Mutating a nanobody against a Sphingomonas Rap1a immunity protein

The target is a Rap1a immunity protein domain-containing protein from Sphingomonas, possibly a single domain of it: MRKLLLGIAALGLAAPASAEMTLGQFLVKANALKAKGMMAVFSKDLKPVMAEMKSASAQLKTEGERRKAAGLPMRTCPPKGTTMTSDELLAMLNAIPPAERGISLKDGLVRVMSAKFPCR

The starting nanobody, numbered sequentially rather than by an antibody scheme, is: QVQLVESGGGLVQAGGSLRLSCAASGSNPDFDIMGWYRQAPGKQRELVAAIILNIITIYADSVKGRFTLSRDNAKNTVYLQMNSLKPEDTAVYYCNVENDGEYWGQGTQVTVSS

Predicted starting complex, target first:
């Protein structure tokens, strides 16, 4: 009688859930900070929200450099020196329908930036 | 090793204007975050205005429409144009920049008389 030893469980460590915040998760925190006004400086969410925006923006910069080096089309073409207020950015991101906010913050930024600053 | 030098503070009457500047010296100042905080006597330091990755500007609600943050990359300098000043704007203003580290200026006093 052969004993089948099913002794190989490949315990792949599940990678932690994506470190990227979804657009929806970001907007809940960012909108709550905006609603707090001056009291936002006391919020535990201030630092994570700023860190997530920094991370998403850095990823966009890195991706743009990679696409340029590979000869791929740029996804958005803001004029040099372009700035926008956080209120303007939040308004554009909040205009994305709630059902579509399962995307990353990075991809949300690409969507609104490409609509505002299309490449020719 | 970054040194920040603030200037442009002073005494001004309510309704007046001041322009703060923060000059970065040392290495290339490609900072992720550049901005201004302020601290009034007996209060905690609060964010006034910041720019993230040279694109996103953030203003405290109390200064929106009156203060404008700008940057001159050729001079490695960030400016805070403060218009329609109010006595409530009286504080020490601190320049802040961040990349792999966090750097603060020594502060410049702004006093707005009624």

All structures and changes in binding described here are computed predictions, not measurements.

Mutant 1. D32->G, in the nanobody's CDR1, is predicted to weaken binding. D32 has no stable contact with the target, yet the glycine mutant cannot be placed reliably. The contacts do not explain this, though glycine may loosen the loop. The starting design is kept.

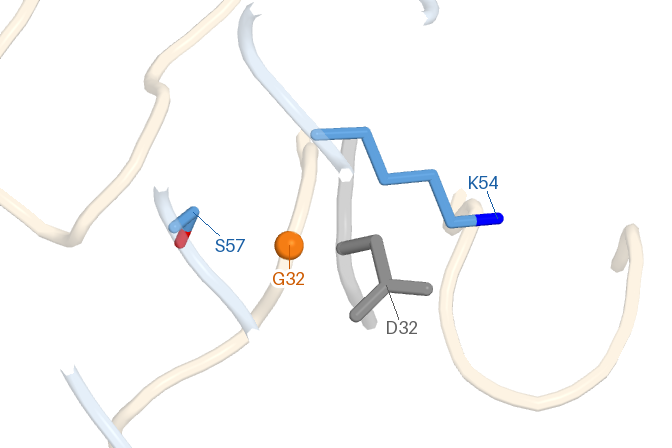
D32->G near target K54 and S57, with the old side chain gray, the new one orange and target residues blue. These views use one predicted model apiece and draw its polar contacts as dashes; a bond that most other predictions lack is treated as absent in the text.

Mutant 2. P29->T in CDR1 together with I55->V in CDR2 ranks lower than the starting design. P29 makes no lasting contact, while I55 forms a backbone-to-backbone hydrogen bond with target M84. Valine could in principle keep that bond, but the mutant's placement is uncertain and the two effects cannot be separated. Neither mutation is kept.

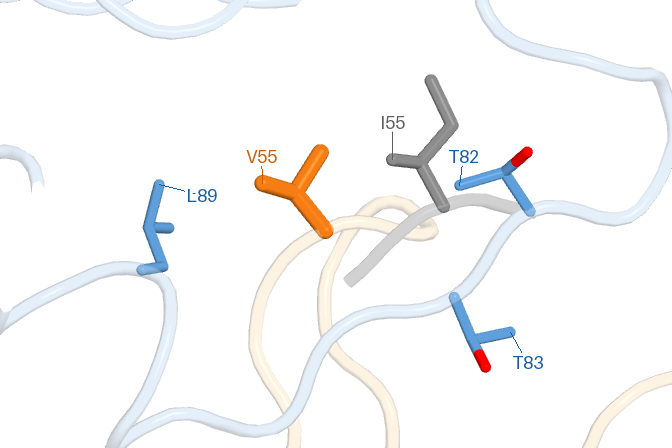
I55->V with target T82, T83 and L89.

Mutant 3. With I58->K in CDR2, predicted affinity falls. I58 rests against target S86, and the mutant yields no dependable complex. A flexible, charged side chain may be a poor substitute for a compact hydrophobic one here, so I58 stays.

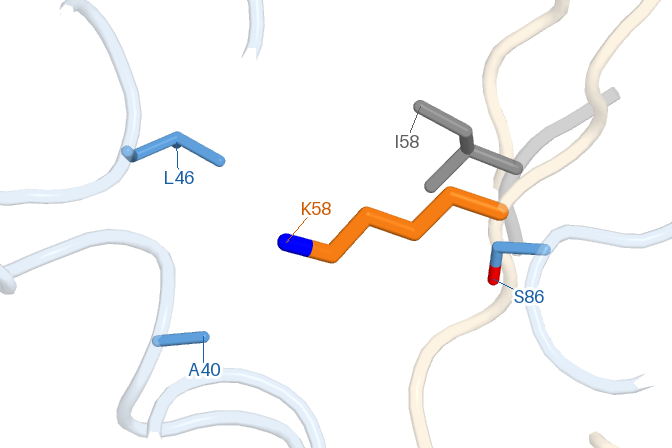
I58->K with target A40, L46 and S86.

Mutant 4. The CDR2 pair I55->Y and I56->H is inferior by the score. Originally, I55 hydrogen-bonds to the backbone of target M84, and I56 lies against target M84 and L89. The mutant has no trustworthy binding mode. Histidine's polar ring may suit those greasy neighbours badly, but tyrosine could also be responsible. The starting design remains the best so far.

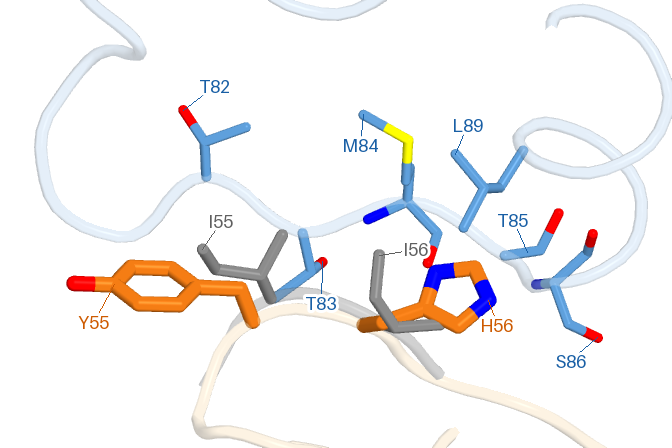
I55->Y and I56->H laid onto the earlier pose, with target T82, T83, M84, T85, S86 and L89.

Mutant 5. Combining P29->S and I55->F is predicted to strengthen binding. Serine, like proline, makes no steady contact. F55 keeps the backbone bond to target M84 and adds packing against target T82, T83, M84 and M113. The ring plausibly covers surface that isoleucine leaves unused, although neither mutation is tested alone. Both are carried forward in the new best design so far.

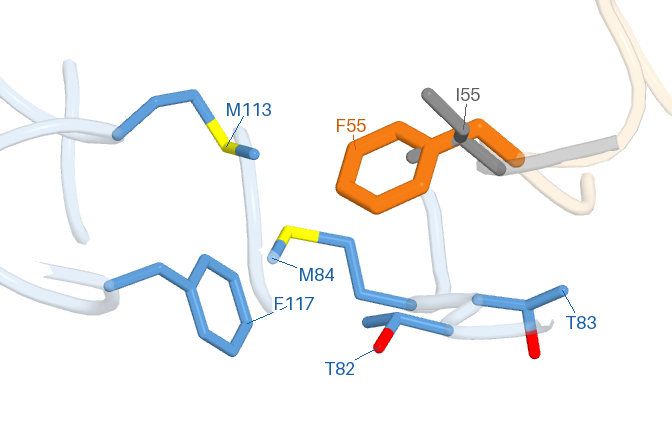
I55->F with target T82, T83, M84, M113 and F117.

Mutant 6. I56->T is expected to reduce affinity sharply. In the best design so far, I56 touches target S86 and L89; with threonine, no convincing complex emerges. Threonine is branched like isoleucine but smaller and polar, which suggests that hydrophobic contact with L89 matters. I56 is retained.

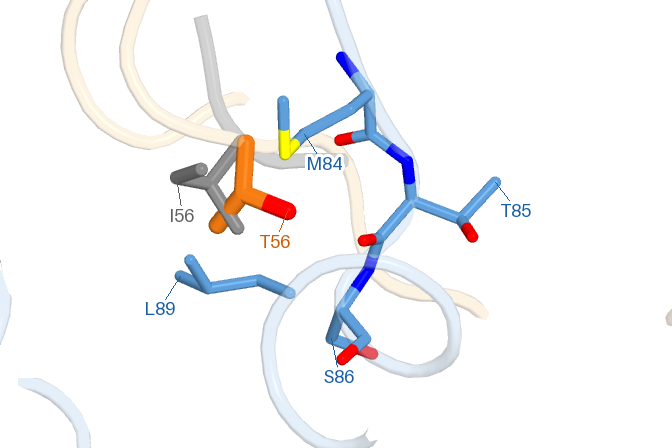
I56->T laid onto the earlier pose, with target M84, T85, S86 and L89.

Mutant 7. F55->W ranks far higher. The backbone bond to target M84 survives, while the side chain exchanges its earlier packing for target L89 and L109 and gains a hydrogen bond to target S57. The nanobody also repositions, moving its L53 from target S57 to M53. Tryptophan offers a broad nonpolar face and a ring NH donor, a combination that probably suits this mixed surface. This becomes the best design so far.

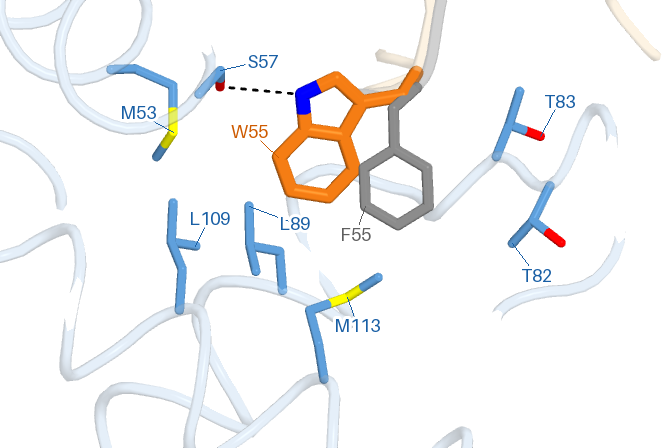
F55->W with target M53, S57, T82, T83, L89, L109 and M113.

Mutant 8. Predicted affinity drops steeply with W55->V. The mutant cannot be placed with confidence. Valine has no side-chain donor for target S57 and is probably too short to reach target L89 and L109 as tryptophan does. W55 stays.

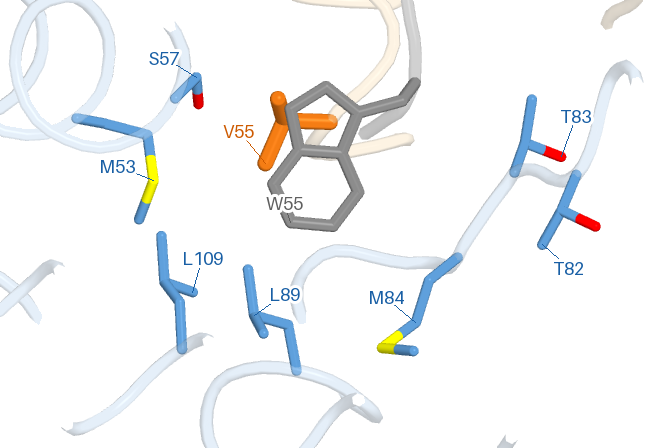
W55->V laid onto the earlier pose, with target M53, S57, T82, T83, M84, L89 and L109.

Mutant 9. I52->L with W55->R, both in CDR2, is far inferior by the score. I52 normally leans on target M50, and W55 on target L89 and L109; the mutant's binding mode is unresolved. Arginine would bring charge to a largely nonpolar patch, and leucine changes the branching beside M50. Either could be costly, and both are discarded.

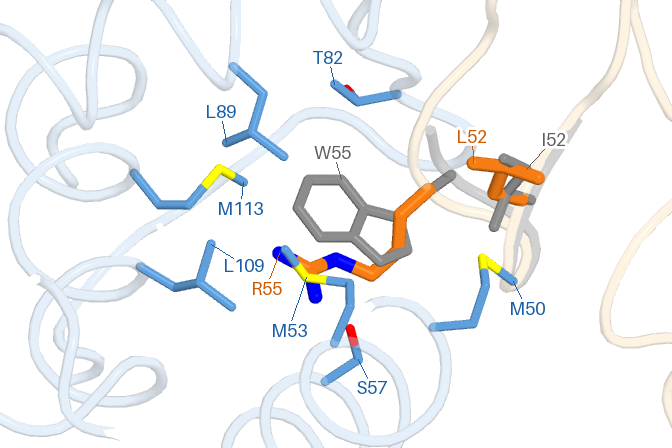
W55->R and I52->L laid onto the earlier pose, with target M50, M53, S57, T82, L89, L109 and M113.

Mutant 10. I56->F is predicted to weaken binding greatly. I56 now sits among target M53, S86 and L89, and phenylalanine gives no reliable complex. Since threonine also fares badly, the site seems to need both nonpolar character and a particular size and shape. Isoleucine remains.

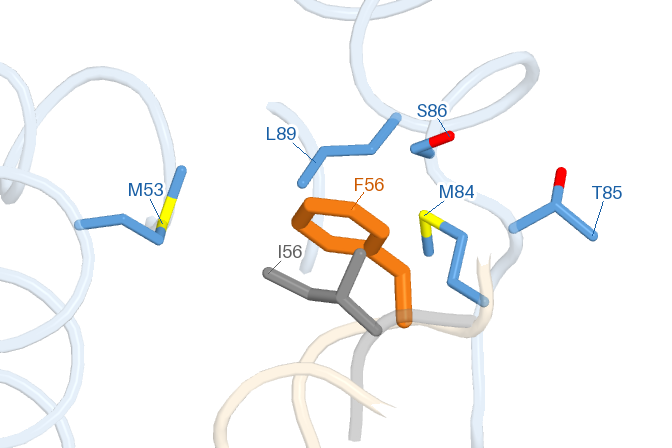
I56->F laid onto the earlier pose, with target M53, M84, T85, S86 and L89.

Mutant 11. N54->G in CDR2 leaves predicted affinity essentially unchanged. Both residues only graze target T83, so the asparagine side chain probably contributes little. The nanobody's W55 loses contact with target L109 at no evident cost. The mutation is not adopted.

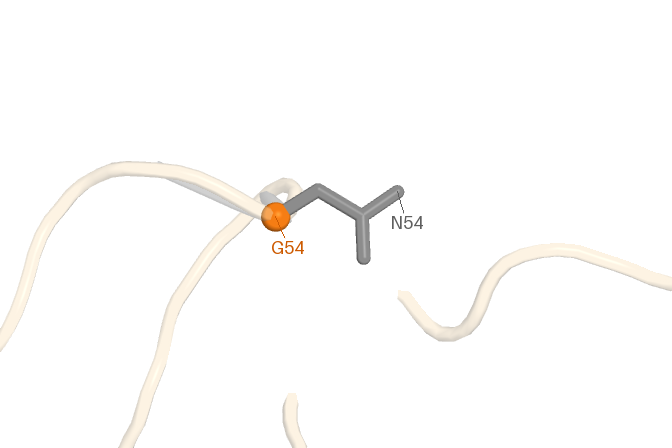
N54->G, with no target residue close enough to be drawn.

Mutant 12. D32->K ranks lower. In the best design so far, unlike the starting one, D32 lies against target K54 and forms a salt bridge with it. Lysine keeps the contact but replaces opposite charges with like ones, a likely reason for the decline. The nanobody's W55 also loses target L109. D32 is kept.

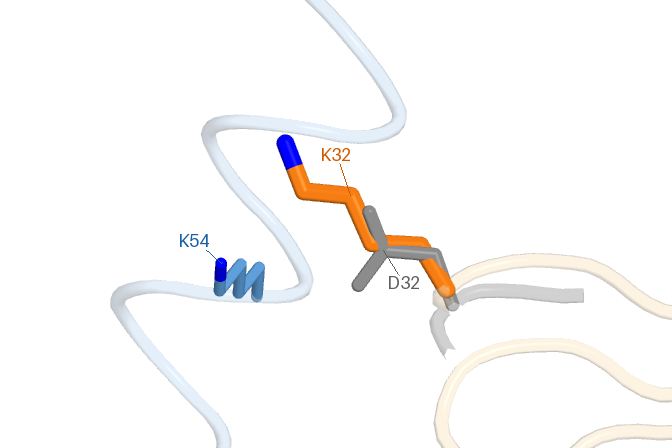
D32->K with target K54.

Mutant 13. Together, D32->V and I52->T are expected to reduce affinity substantially. No credible placement is found. Valine cannot form the salt bridge to target K54, and threonine offers target M50 less nonpolar surface than isoleucine does. The loss cannot be apportioned between them, and neither is carried forward.

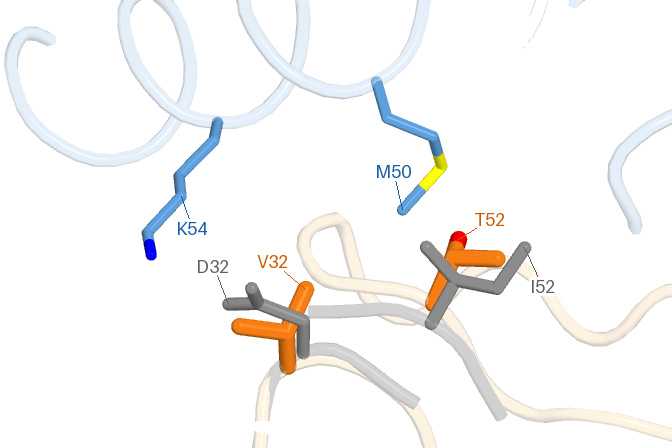
D32->V and I52->T laid onto the earlier pose, with target M50 and K54.

Mutant 14. Predicted affinity falls with D32->Q. Glutamine still touches target K54, but a neutral hydrogen bond replaces the salt bridge. Elsewhere, the nanobody's W55 trades target L89 and L109 for M113, its L53 moves from target M53 to S57, and its Q44 meets target F42. Together with the lysine result, this suggests that negative charge matters at position 32, so aspartate stays.

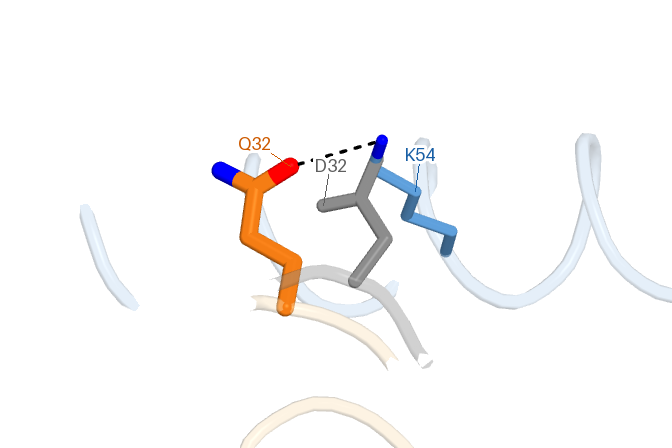
D32->Q with target K54, the old binder laid onto the new pose.

Mutant 15. T57->L in CDR2 is expected to enhance affinity. Like threonine, leucine touches target T83 and forms backbone bonds with target M84 and S86, so the local contacts do not explain the gain. The nanobody settles differently, however: its I33 reaches target K54, its framework Y37 hydrogen-bonds to target K47, and its framework L47 meets target L46. These additions may outweigh the contacts lost from nanobody L53, W55 and I56 to target M53, L109 and S86, respectively. This is now the best design so far.

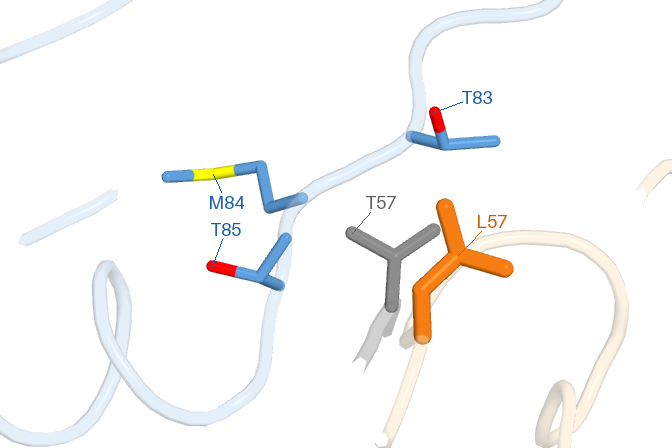
T57->L with target T83, M84 and T85.

Mutant 16. E98->D in CDR3 ranks far lower. E98 forms a salt bridge with target K47, whereas aspartate makes no steady contact. The nanobody's Y37, L47 and I52 also lose their contacts with target K47, L46 and M50, respectively. The charge is unchanged, so being one carbon shorter probably leaves aspartate out of reach. E98 is retained.

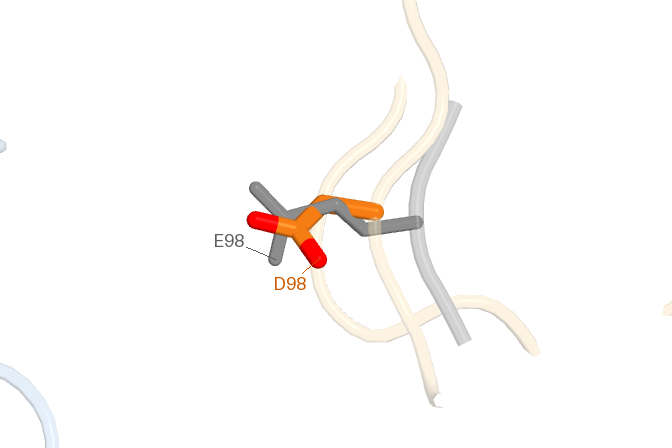
E98->D, the old binder laid onto the new pose, with no target residue close enough to be drawn.

Mutant 17. N96->F in CDR3 is predicted to weaken binding. N96 only brushes target K47, and phenylalanine finds no stable partner. The nanobody's I56 regains target S86, but the I33, Y37 and L47 contacts acquired in mutant 15 disappear. The bulky ring may therefore act indirectly, by unsettling that arrangement. N96 stays.

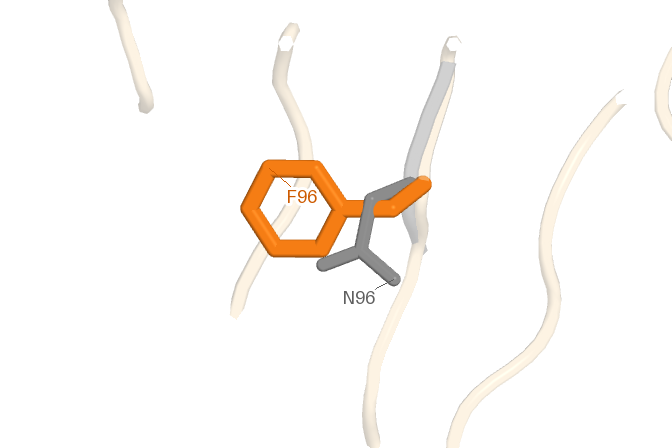
N96->F, the old binder laid onto the new pose, with no target residue close enough to be drawn.

Mutant 18. A50->N in CDR2 ranks about level with the best design so far. Asparagine makes fuller contact with target M50 than alanine does, and the nanobody's E98 switches its salt bridge from target K47 to K54. Meanwhile, nanobody Y37 loses target K47 and nanobody I52 loses target M53. The gains and losses seem to cancel, and the mutation is not adopted.

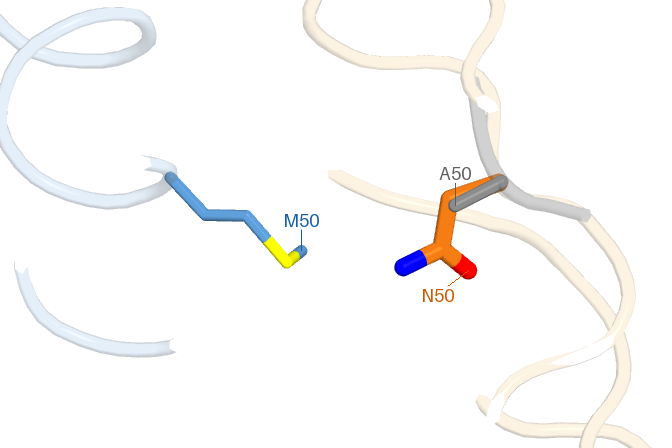
A50->N with target M50.

The best design overall is mutant 15, which carries P29->S, I55->W and T57->L and ranks far higher than the start. Its interface is predicted with confidence, and its sequence is: QVQLVESGGGLVQAGGSLRLSCAASGSNSDFDIMGWYRQAPGKQRELVAAIILNWILIYADSVKGRFTLSRDNAKNTVYLQMNSLKPEDTAVYYCNVENDGEYWGQGTQVTVSS

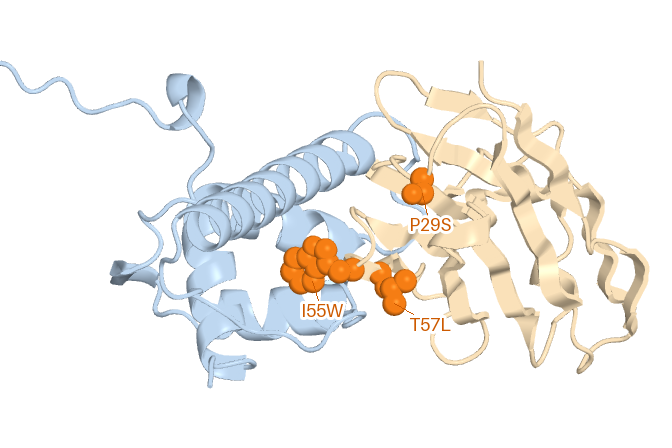
The whole final complex, with the target pale blue, the nanobody pale orange and side chains that differ from the start as orange spheres.

Against this target, the predictions favor an interface centred on CDR2, with the backbone of nanobody positions 55 and 57 hydrogen-bonded to target M84 and S86. Tryptophan is the preferred residue at 55, where it finally lies against target S57, M84 and M113 and hydrogen-bonds to S57. Leucine is favored over threonine at 57. Medium-sized hydrophobic side chains surround them: nanobody I56 meets target M53 and L89, while I33, I52, L53 and I58 cover the helical face around target M50 to A58.

The predictions also favor acidic side chains facing the target's lysines: nanobody D32 for target K54, and the longer E98 for target K47, which nanobody E102 and Y37 also engage. Nanobody K64 pairs with target D87, though no mutant tests it. Nanobody positions 50 and 54 tolerate the single substitutions tried, without predicted benefit. The changes to avoid in the nanobody are a small side chain at 55, a polar or bulky one at 56, lysine at 58, loss of negative charge at 32, a shorter acid at 98 and a large ring at 96.